Biochemist: The target is an HTH marR-type domain-containing protein from Paenibacillaceae.

Target sequence: MKLDKREQLSNMVARQMMTLVANYAKILDNDLTGPQYYVLQTLAYEGQQTSSYFANALNVTLSAVTNLSNKLVSKGYIERVASSEDRRQVYLKITEQGREVEARMIAKYRELNEGLWSDFSDQEMDVLIASYEKMIEHLQLKIGRSNEDSQTND

Starting minibinder: SNKMNGRQQNAKEFVVHKVTVLTKKLRKRYGDDELVREIEKLLAEMKKEKDYKKFLELFYEYFLKFMKLIQQ

Here is the predicted structure of the unmutated complex.
């Protein structure tokens, strides 16, 4: 069956994402639960967020977010910081120890992909970089940037 | 058995949290669209799925519909 290039590329991207998801079982260890890794990674990439942000984003109670974050706090991976503007608002902030956990996740991902790029020329990699930059920008425009959602809730 | 082990369950829950956030953004941006409804139904199925292989197949279908939505 003949597919046009747009459908072929879409199917390839979906398979690539499915493969990445399948590899998370190898990347995530049992130190934290999946939801706890999600909170940690979100804080690493997006900066500090309120507990209300996570409750709204995940459609769970504020108490559930507090329970999820307790182990992260006790392990020293995040800290709670009171808002100067609203004392009922609690910000969650990643610590240096938390960033080291995220760095170890990234290192495991790189290990699983060792040798991937050895079959690519510099020219092929340049084309891939430019192509991924275009795709990432397009996706961000179509779904909204993370910081924009944070500003509208605060 | 087809049940997930602990690492697979953690990976599923990690992904489900990320995809839940994406789905809410898509609902907000695209409103009541047939593809958005299909995406939300797939997310609900992903949350309930106990078999990791079937979970991955549902995620693949979710992502295909997501790609179709943003390309229309």
């Amino acid at each position: 069956m003949k597919l046009d290039k747009r459908e072929q590329l879409s199917n390839m991207v979906a398979r690539q994402m499915m493969t990445l998801v399948a590899n998370y079982a190898k990347i995530l260890d049992n130190d934290l639960t999946g939801p706890q890794y999600y909170v940690l990674q979100t804080l690493a990439y997006e900066g500090q967020q309120t507990s209300s942000y996570f409750a709204n984003a995940l459609n769970v109670t504020l108490s559930a977010v507090t329970n999820l974050s307790n182990k992260l706090v006790s392990k020293g991976y995040i800290e709670r910081v009171a808002s100067s503007e609203d004392r009922r608002q609690v910000y969650l902030k990643i610590t240096e120890q938390g960033r080291e956990v995220e760095a170890r996740m990234i290192a495991k991902y790189r290990e699983l992909n060792e040798g991937l790029w050895s079959d690519f020329s510099d020219q092929e990699m340049d084309v891939l970089i430019a192509s991924y930059e275009k795709m990432i920008e397009h996706l961000q425009l179509k779904i909204g940037r993370s910081n924009e959602d944070s500003q509208t809730n605060d | 058995s087809n049940k997930m082990n602990g690492r697979q369950q953690n990976a599923k829950e990690f992904v489900v949290h990320k995809v839940t956030v994406l789905t809410k953004k898509l609902r907000k941006r695209y409103g009541d669209d047939e593809l958005v409804r299909e995406i939300e139904k797939l997310l609900a199925e992903m949350k309930k799925e106990k078999d990791y292989k079937k979970f991955l197949e549902l995620f693949y279908e979710y992502f295909l519909k997501f790609m179709k939505l943003i390309q229309q």

Structural biologist: All structures and outcomes here are computed, not measured, with each change judged from a predicted interface.

Biochemist: What does His17→Tyr do in the binder's first helix?

Structural biologist: Predicted binding is improved, so this becomes the best design so far. Both rings lie against the target's Pro35, Tyr38 and Leu58, but the larger tyrosine may cover that mostly nonpolar patch better.

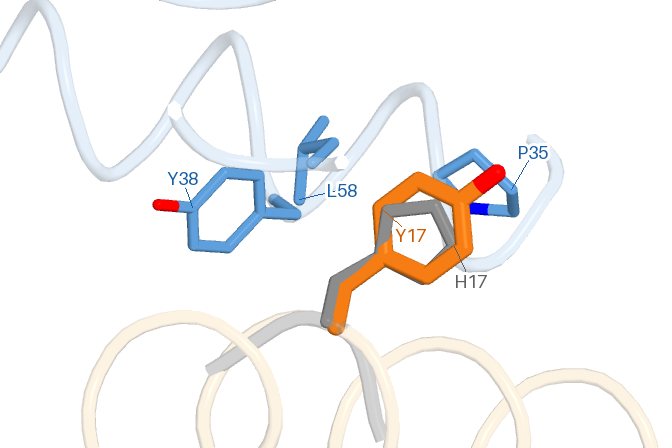
His17→Tyr beside target Pro35, Tyr38 and Leu58, with the old side chain gray, the new one orange and target residues blue. Throughout, dashed lines are the polar contacts of just the one model drawn; some don't hold up in repeat predictions, and the text doesn't count them.

Biochemist: Keeping Tyr17, what about Ile70→Val in helix 3?

Structural biologist: Predicted binding is essentially unchanged, and Ile70 stays. Valine still meets the target's Lys142 but no longer reaches Leu139, suggesting that this contact is dispensable.

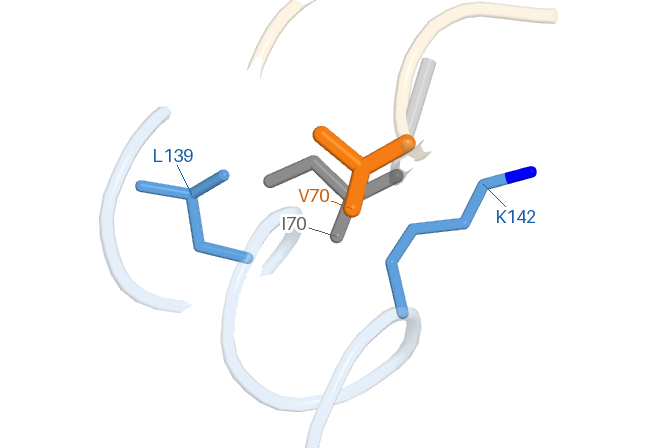
Ile70→Val beside target Leu139 and Lys142.

Biochemist: And Tyr60→Leu, in the same helix?

Structural biologist: That variant is expected to be a much weaker binder. Tyrosine spans the target's Ala14, Arg15 and Met18, whereas leucine misses Arg15. The ring's reach probably matters.

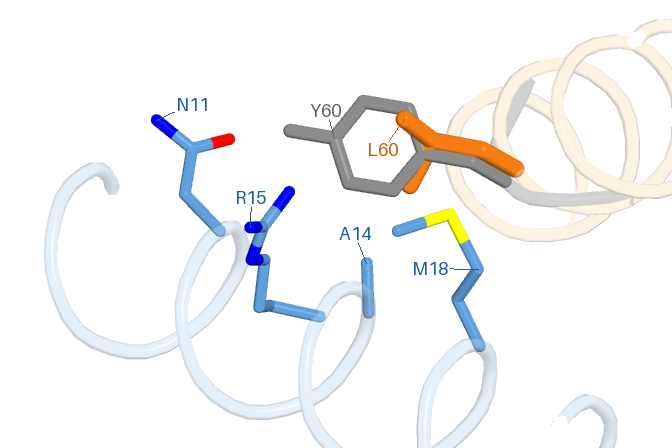
Tyr60→Leu with target Ala14, Arg15 and Met18.

Biochemist: How does Ala11→Phe fare in helix 1?

Structural biologist: It is predicted to destabilize the complex severely. Alanine nestles against the target's Tyr24 and Ala25, where a ring may not fit. The variant cannot be placed reliably, so crowding is only an inference.

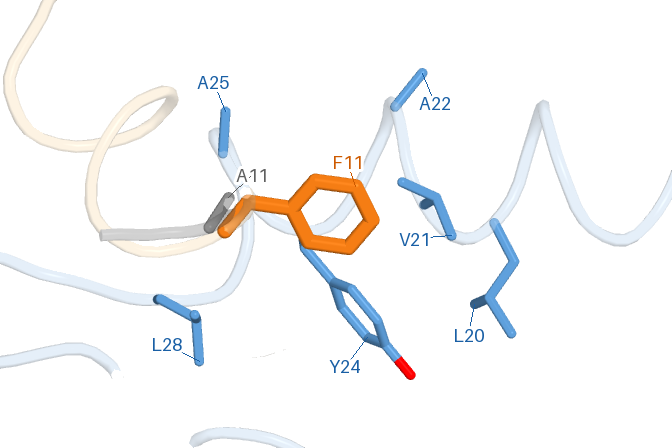
Ala11→Phe, overlaid on the earlier design's pose, near target Tyr24 and Ala25.

Biochemist: What happens with Tyr17→Lys + Lys24→Phe?

Structural biologist: Predicted binding is greatly reduced, and no dependable arrangement emerges. Helix 1 loses both the ring at position 17 and the lysine that hydrogen-bonds to the target's Asn56 backbone and touches Ala57. Either substitution, or both, could be responsible.

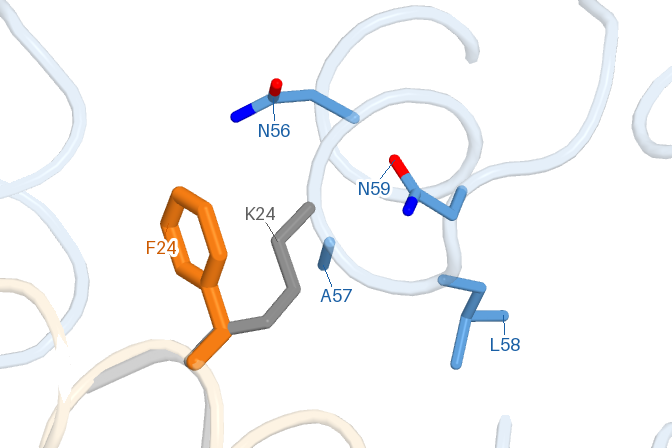
Lys24→Phe, overlaid on the earlier design's pose, near target Asn56 and Ala57.

Biochemist: And Asn10→Asp, earlier in that helix?

Structural biologist: It is predicted to diminish binding sharply, leaving the binder's placement uncertain. Asparagine hydrogen-bonds to the backbone of Leu32 and rests against Thr33 in a target loop. Aspartate has a similar shape, but is charged and cannot donate a hydrogen bond, which may explain the loss.

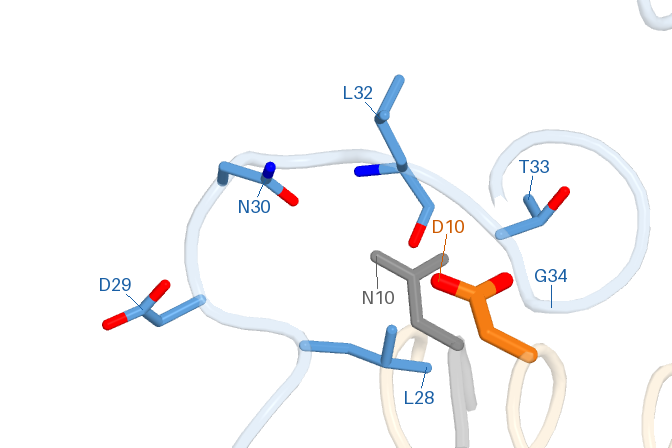
Asn10→Asp near target Leu32, Thr33 and Gly34.

Biochemist: What does Glu13→Tyr do, one turn along?

Structural biologist: It is far inferior by the score. Either residue touches the target's Pro35. The binder even gains hydrogen bonds from Asn10 to the backbone of target Asp29 and Gly34, and contact between its Thr20 and target Leu58. The contacts don't explain this result.

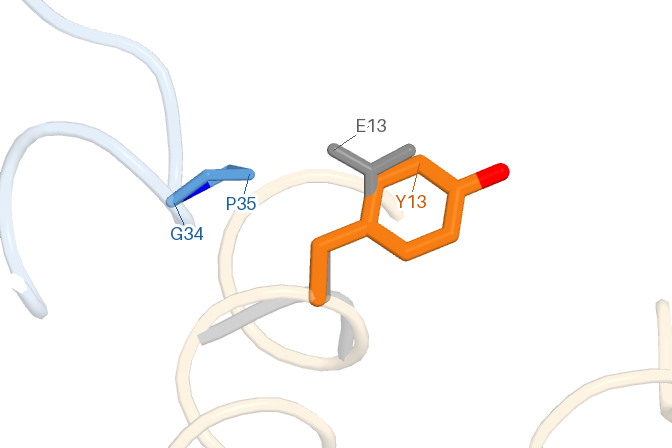
Glu13→Tyr beside target Gly34 and Pro35.

Biochemist: How about the charge reversal Arg7→Glu in helix 1?

Structural biologist: Much weaker binding is predicted. Arginine hydrogen-bonds to the target backbone at Ala25, Lys26 and Leu28, while glutamate merely touches Ala25. Donating to backbone carbonyls seems to outweigh any repulsion between arginine and the target's nearby Lys108.

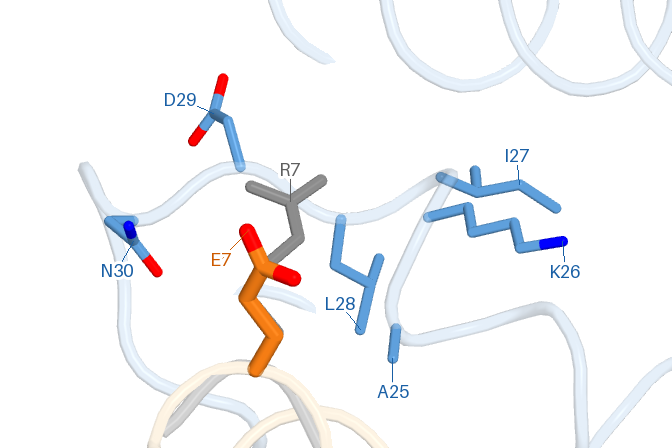
Arg7→Glu with target Ala25, Lys26 and Leu28.

Biochemist: And Phe14→Tyr + Lys25→Gln, also in helix 1?

Structural biologist: Predicted binding is reduced. Tyrosine keeps phenylalanine's target neighbors, Tyr24, Leu28, Gly34, Tyr37, Tyr38 and Gln41, and adds a hydrogen bond to Gln41. Position 25 still touches target Ile143. However, binder Arg7 loses its bond to target Leu28, and binder Met67 leaves target Ser10. The binder may shift, though neither substitution can be singled out.

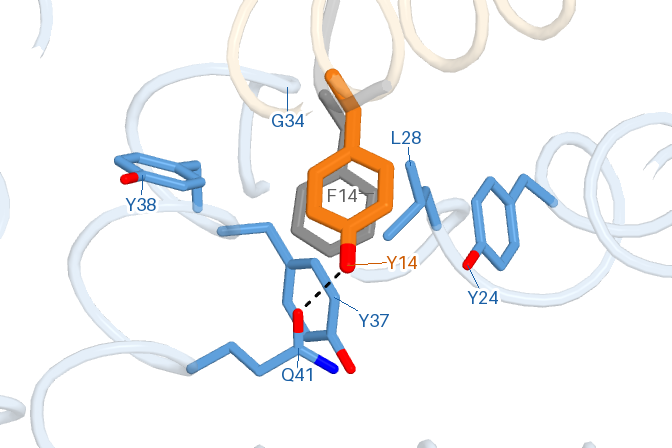
Phe14→Tyr among target Tyr24, Tyr37, Tyr38 and Gln41.

Biochemist: What about Phe59→Tyr + Phe63→Met in helix 3?

Structural biologist: The pair is predicted to boost binding, and both join Tyr17 in the best design so far. Position 59 stays against the target's Met17, Met18 and Val21. Position 63 keeps target Ala14 and Met17 but gives up Val13, which binder Met67 now reaches. Flexible methionine might let the helices settle together, but the gain could come from either substitution.

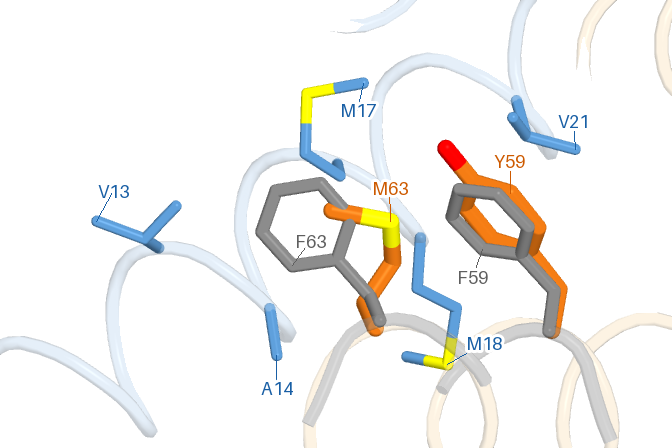
Phe59→Tyr + Phe63→Met with target Val13, Ala14, Met17, Met18 and Val21.

Biochemist: On that background, what does Ala11→Arg do?

Structural biologist: The variant is expected to be a far weaker binder, and its position on the target is unresolved. As with phenylalanine, there is probably too little room beside the target's Tyr24 and Ala25.

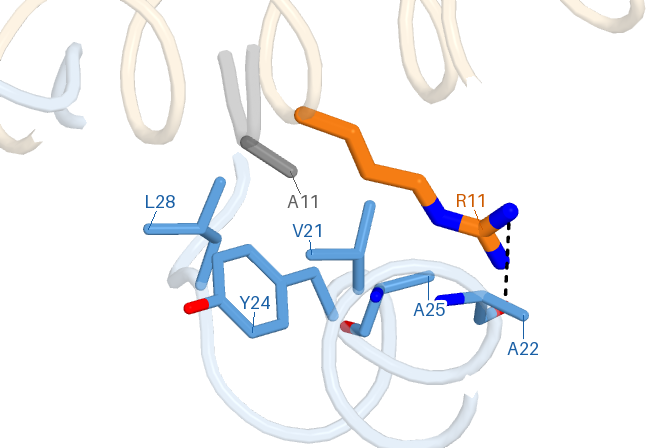
Ala11→Arg near target Tyr24, Ala25 and Leu28.

Biochemist: And Val19→Ala in helix 1?

Structural biologist: It is inferior by the score. Neither residue makes lasting contact with the target, so the interface offers no explanation. Valine might support the binder's own fold.

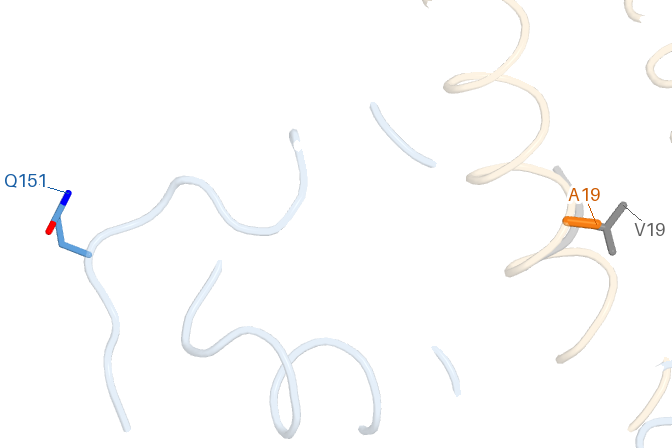
Val19→Ala with target Gln151.

Biochemist: How does Met67→Leu fare in helix 3?

Structural biologist: Predicted binding is about the same, so Met67 stays. Both side chains lie against the target's Ser10 and Val13, which apparently accept either nonpolar shape.

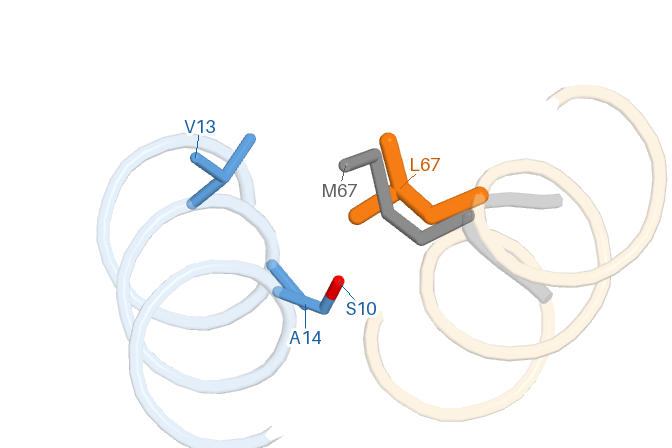
Met67→Leu beside target Ser10, Val13 and Ala14.

Biochemist: What about Tyr52→Trp, earlier in that helix?

Structural biologist: It is predicted to stabilize the complex and is carried forward. Tyrosine's hydrogen bond to the target's Val21 backbone gives way to contact with Ala22. Covering that small nonpolar residue with a broad ring may be worth more than the bond.

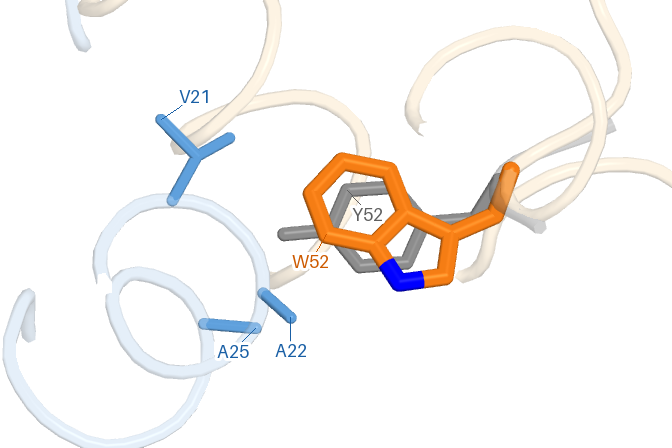
Tyr52→Trp near target Val21, Ala22 and Ala25.

Biochemist: And Asn10→Gly + Ala11→Ile?

Structural biologist: Predicted binding falls steeply, with no trustworthy bound structure. In the best design so far, Asn10 hydrogen-bonds to the target backbone at Asp29, Leu32 and Gly34. Glycine removes that side chain and may loosen the helix, while isoleucine may crowd target Tyr24 and Ala25. Their effects can't be separated.

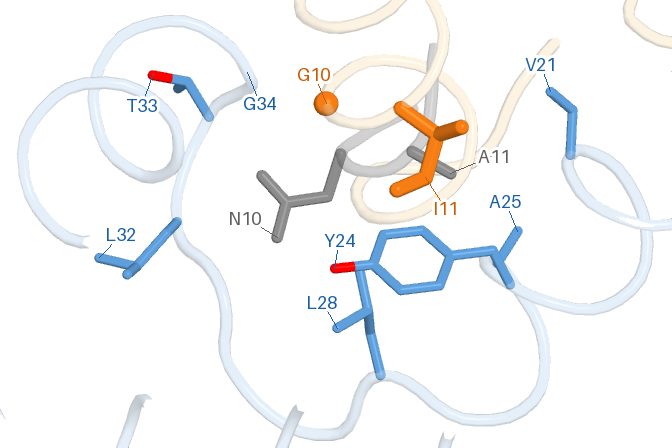
Asn10→Gly + Ala11→Ile near target Tyr24, Ala25, Leu32 and Gly34.

Biochemist: What does Phe14→Trp do?

Structural biologist: It is predicted to diminish binding. Tryptophan hydrogen-bonds to the target's Gln41 but loses Leu28. Nearby, binder Arg7 and Asn10 lose their bonds to target Ala25 and Gly34, respectively, and binder Ala11 parts from target Tyr24. Despite new contacts from binder Arg7 to target Leu28 and binder Trp52 to target Ala25, the bigger ring seems to unsettle its neighbors.

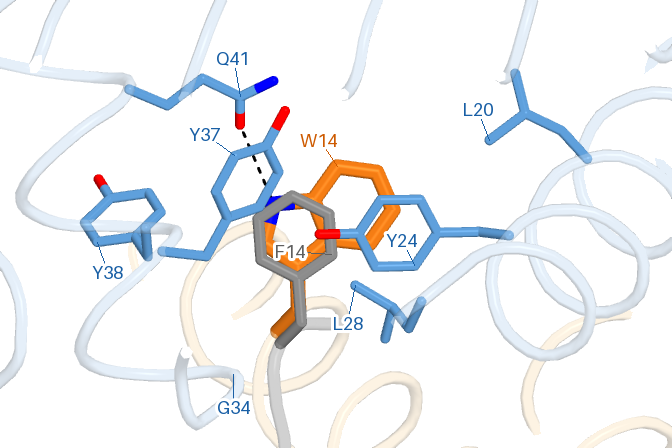
Phe14→Trp among target Tyr24, Leu28, Tyr38 and Gln41.

Biochemist: Which design is best overall?

Structural biologist: The one carrying His17→Tyr + Tyr52→Trp + Phe59→Tyr + Phe63→Met. It is expected to be a much stronger binder than the starting design, and its interface is confidently modelled.

Final sequence: SNKMNGRQQNAKEFVVYKVTVLTKKLRKRYGDDELVREIEKLLAEMKKEKDWKKFLELYYEYMLKFMKLIQQ

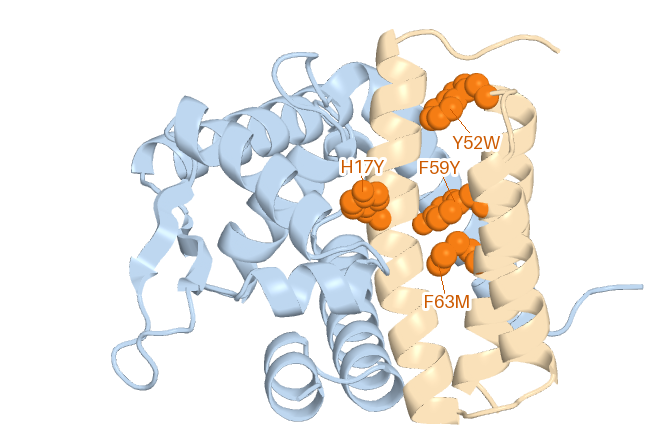
The whole final complex, with the target pale blue, the binder pale orange and side chains that differ from the start as orange spheres.

Biochemist: So what does this target want from a binder?

Structural biologist: On binder helix 1, the predictions favor hydrogen-bond donors, Arg7 and Asn10, facing the target backbone between Ala25 and Gly34. They also favor tiny alanine at 11, phenylalanine at 14 among the target's tyrosines, and tyrosine at 17. Glu13 and Val19 are preferred to the replacements tried, for unclear reasons.

On helix 3, they favor broad rings along the target helix from Ala14 to Ala22: Trp52, Tyr60, and Tyr59 when paired with Met63. Positions 67 and 70 tolerate the conservative substitutions tried.

They argue against acidic residues at 7 or 10, bulk at 11, tryptophan at 14 and leucine at 60. An added hydrogen bond does not by itself mean better predicted binding, so check what its neighbors lose.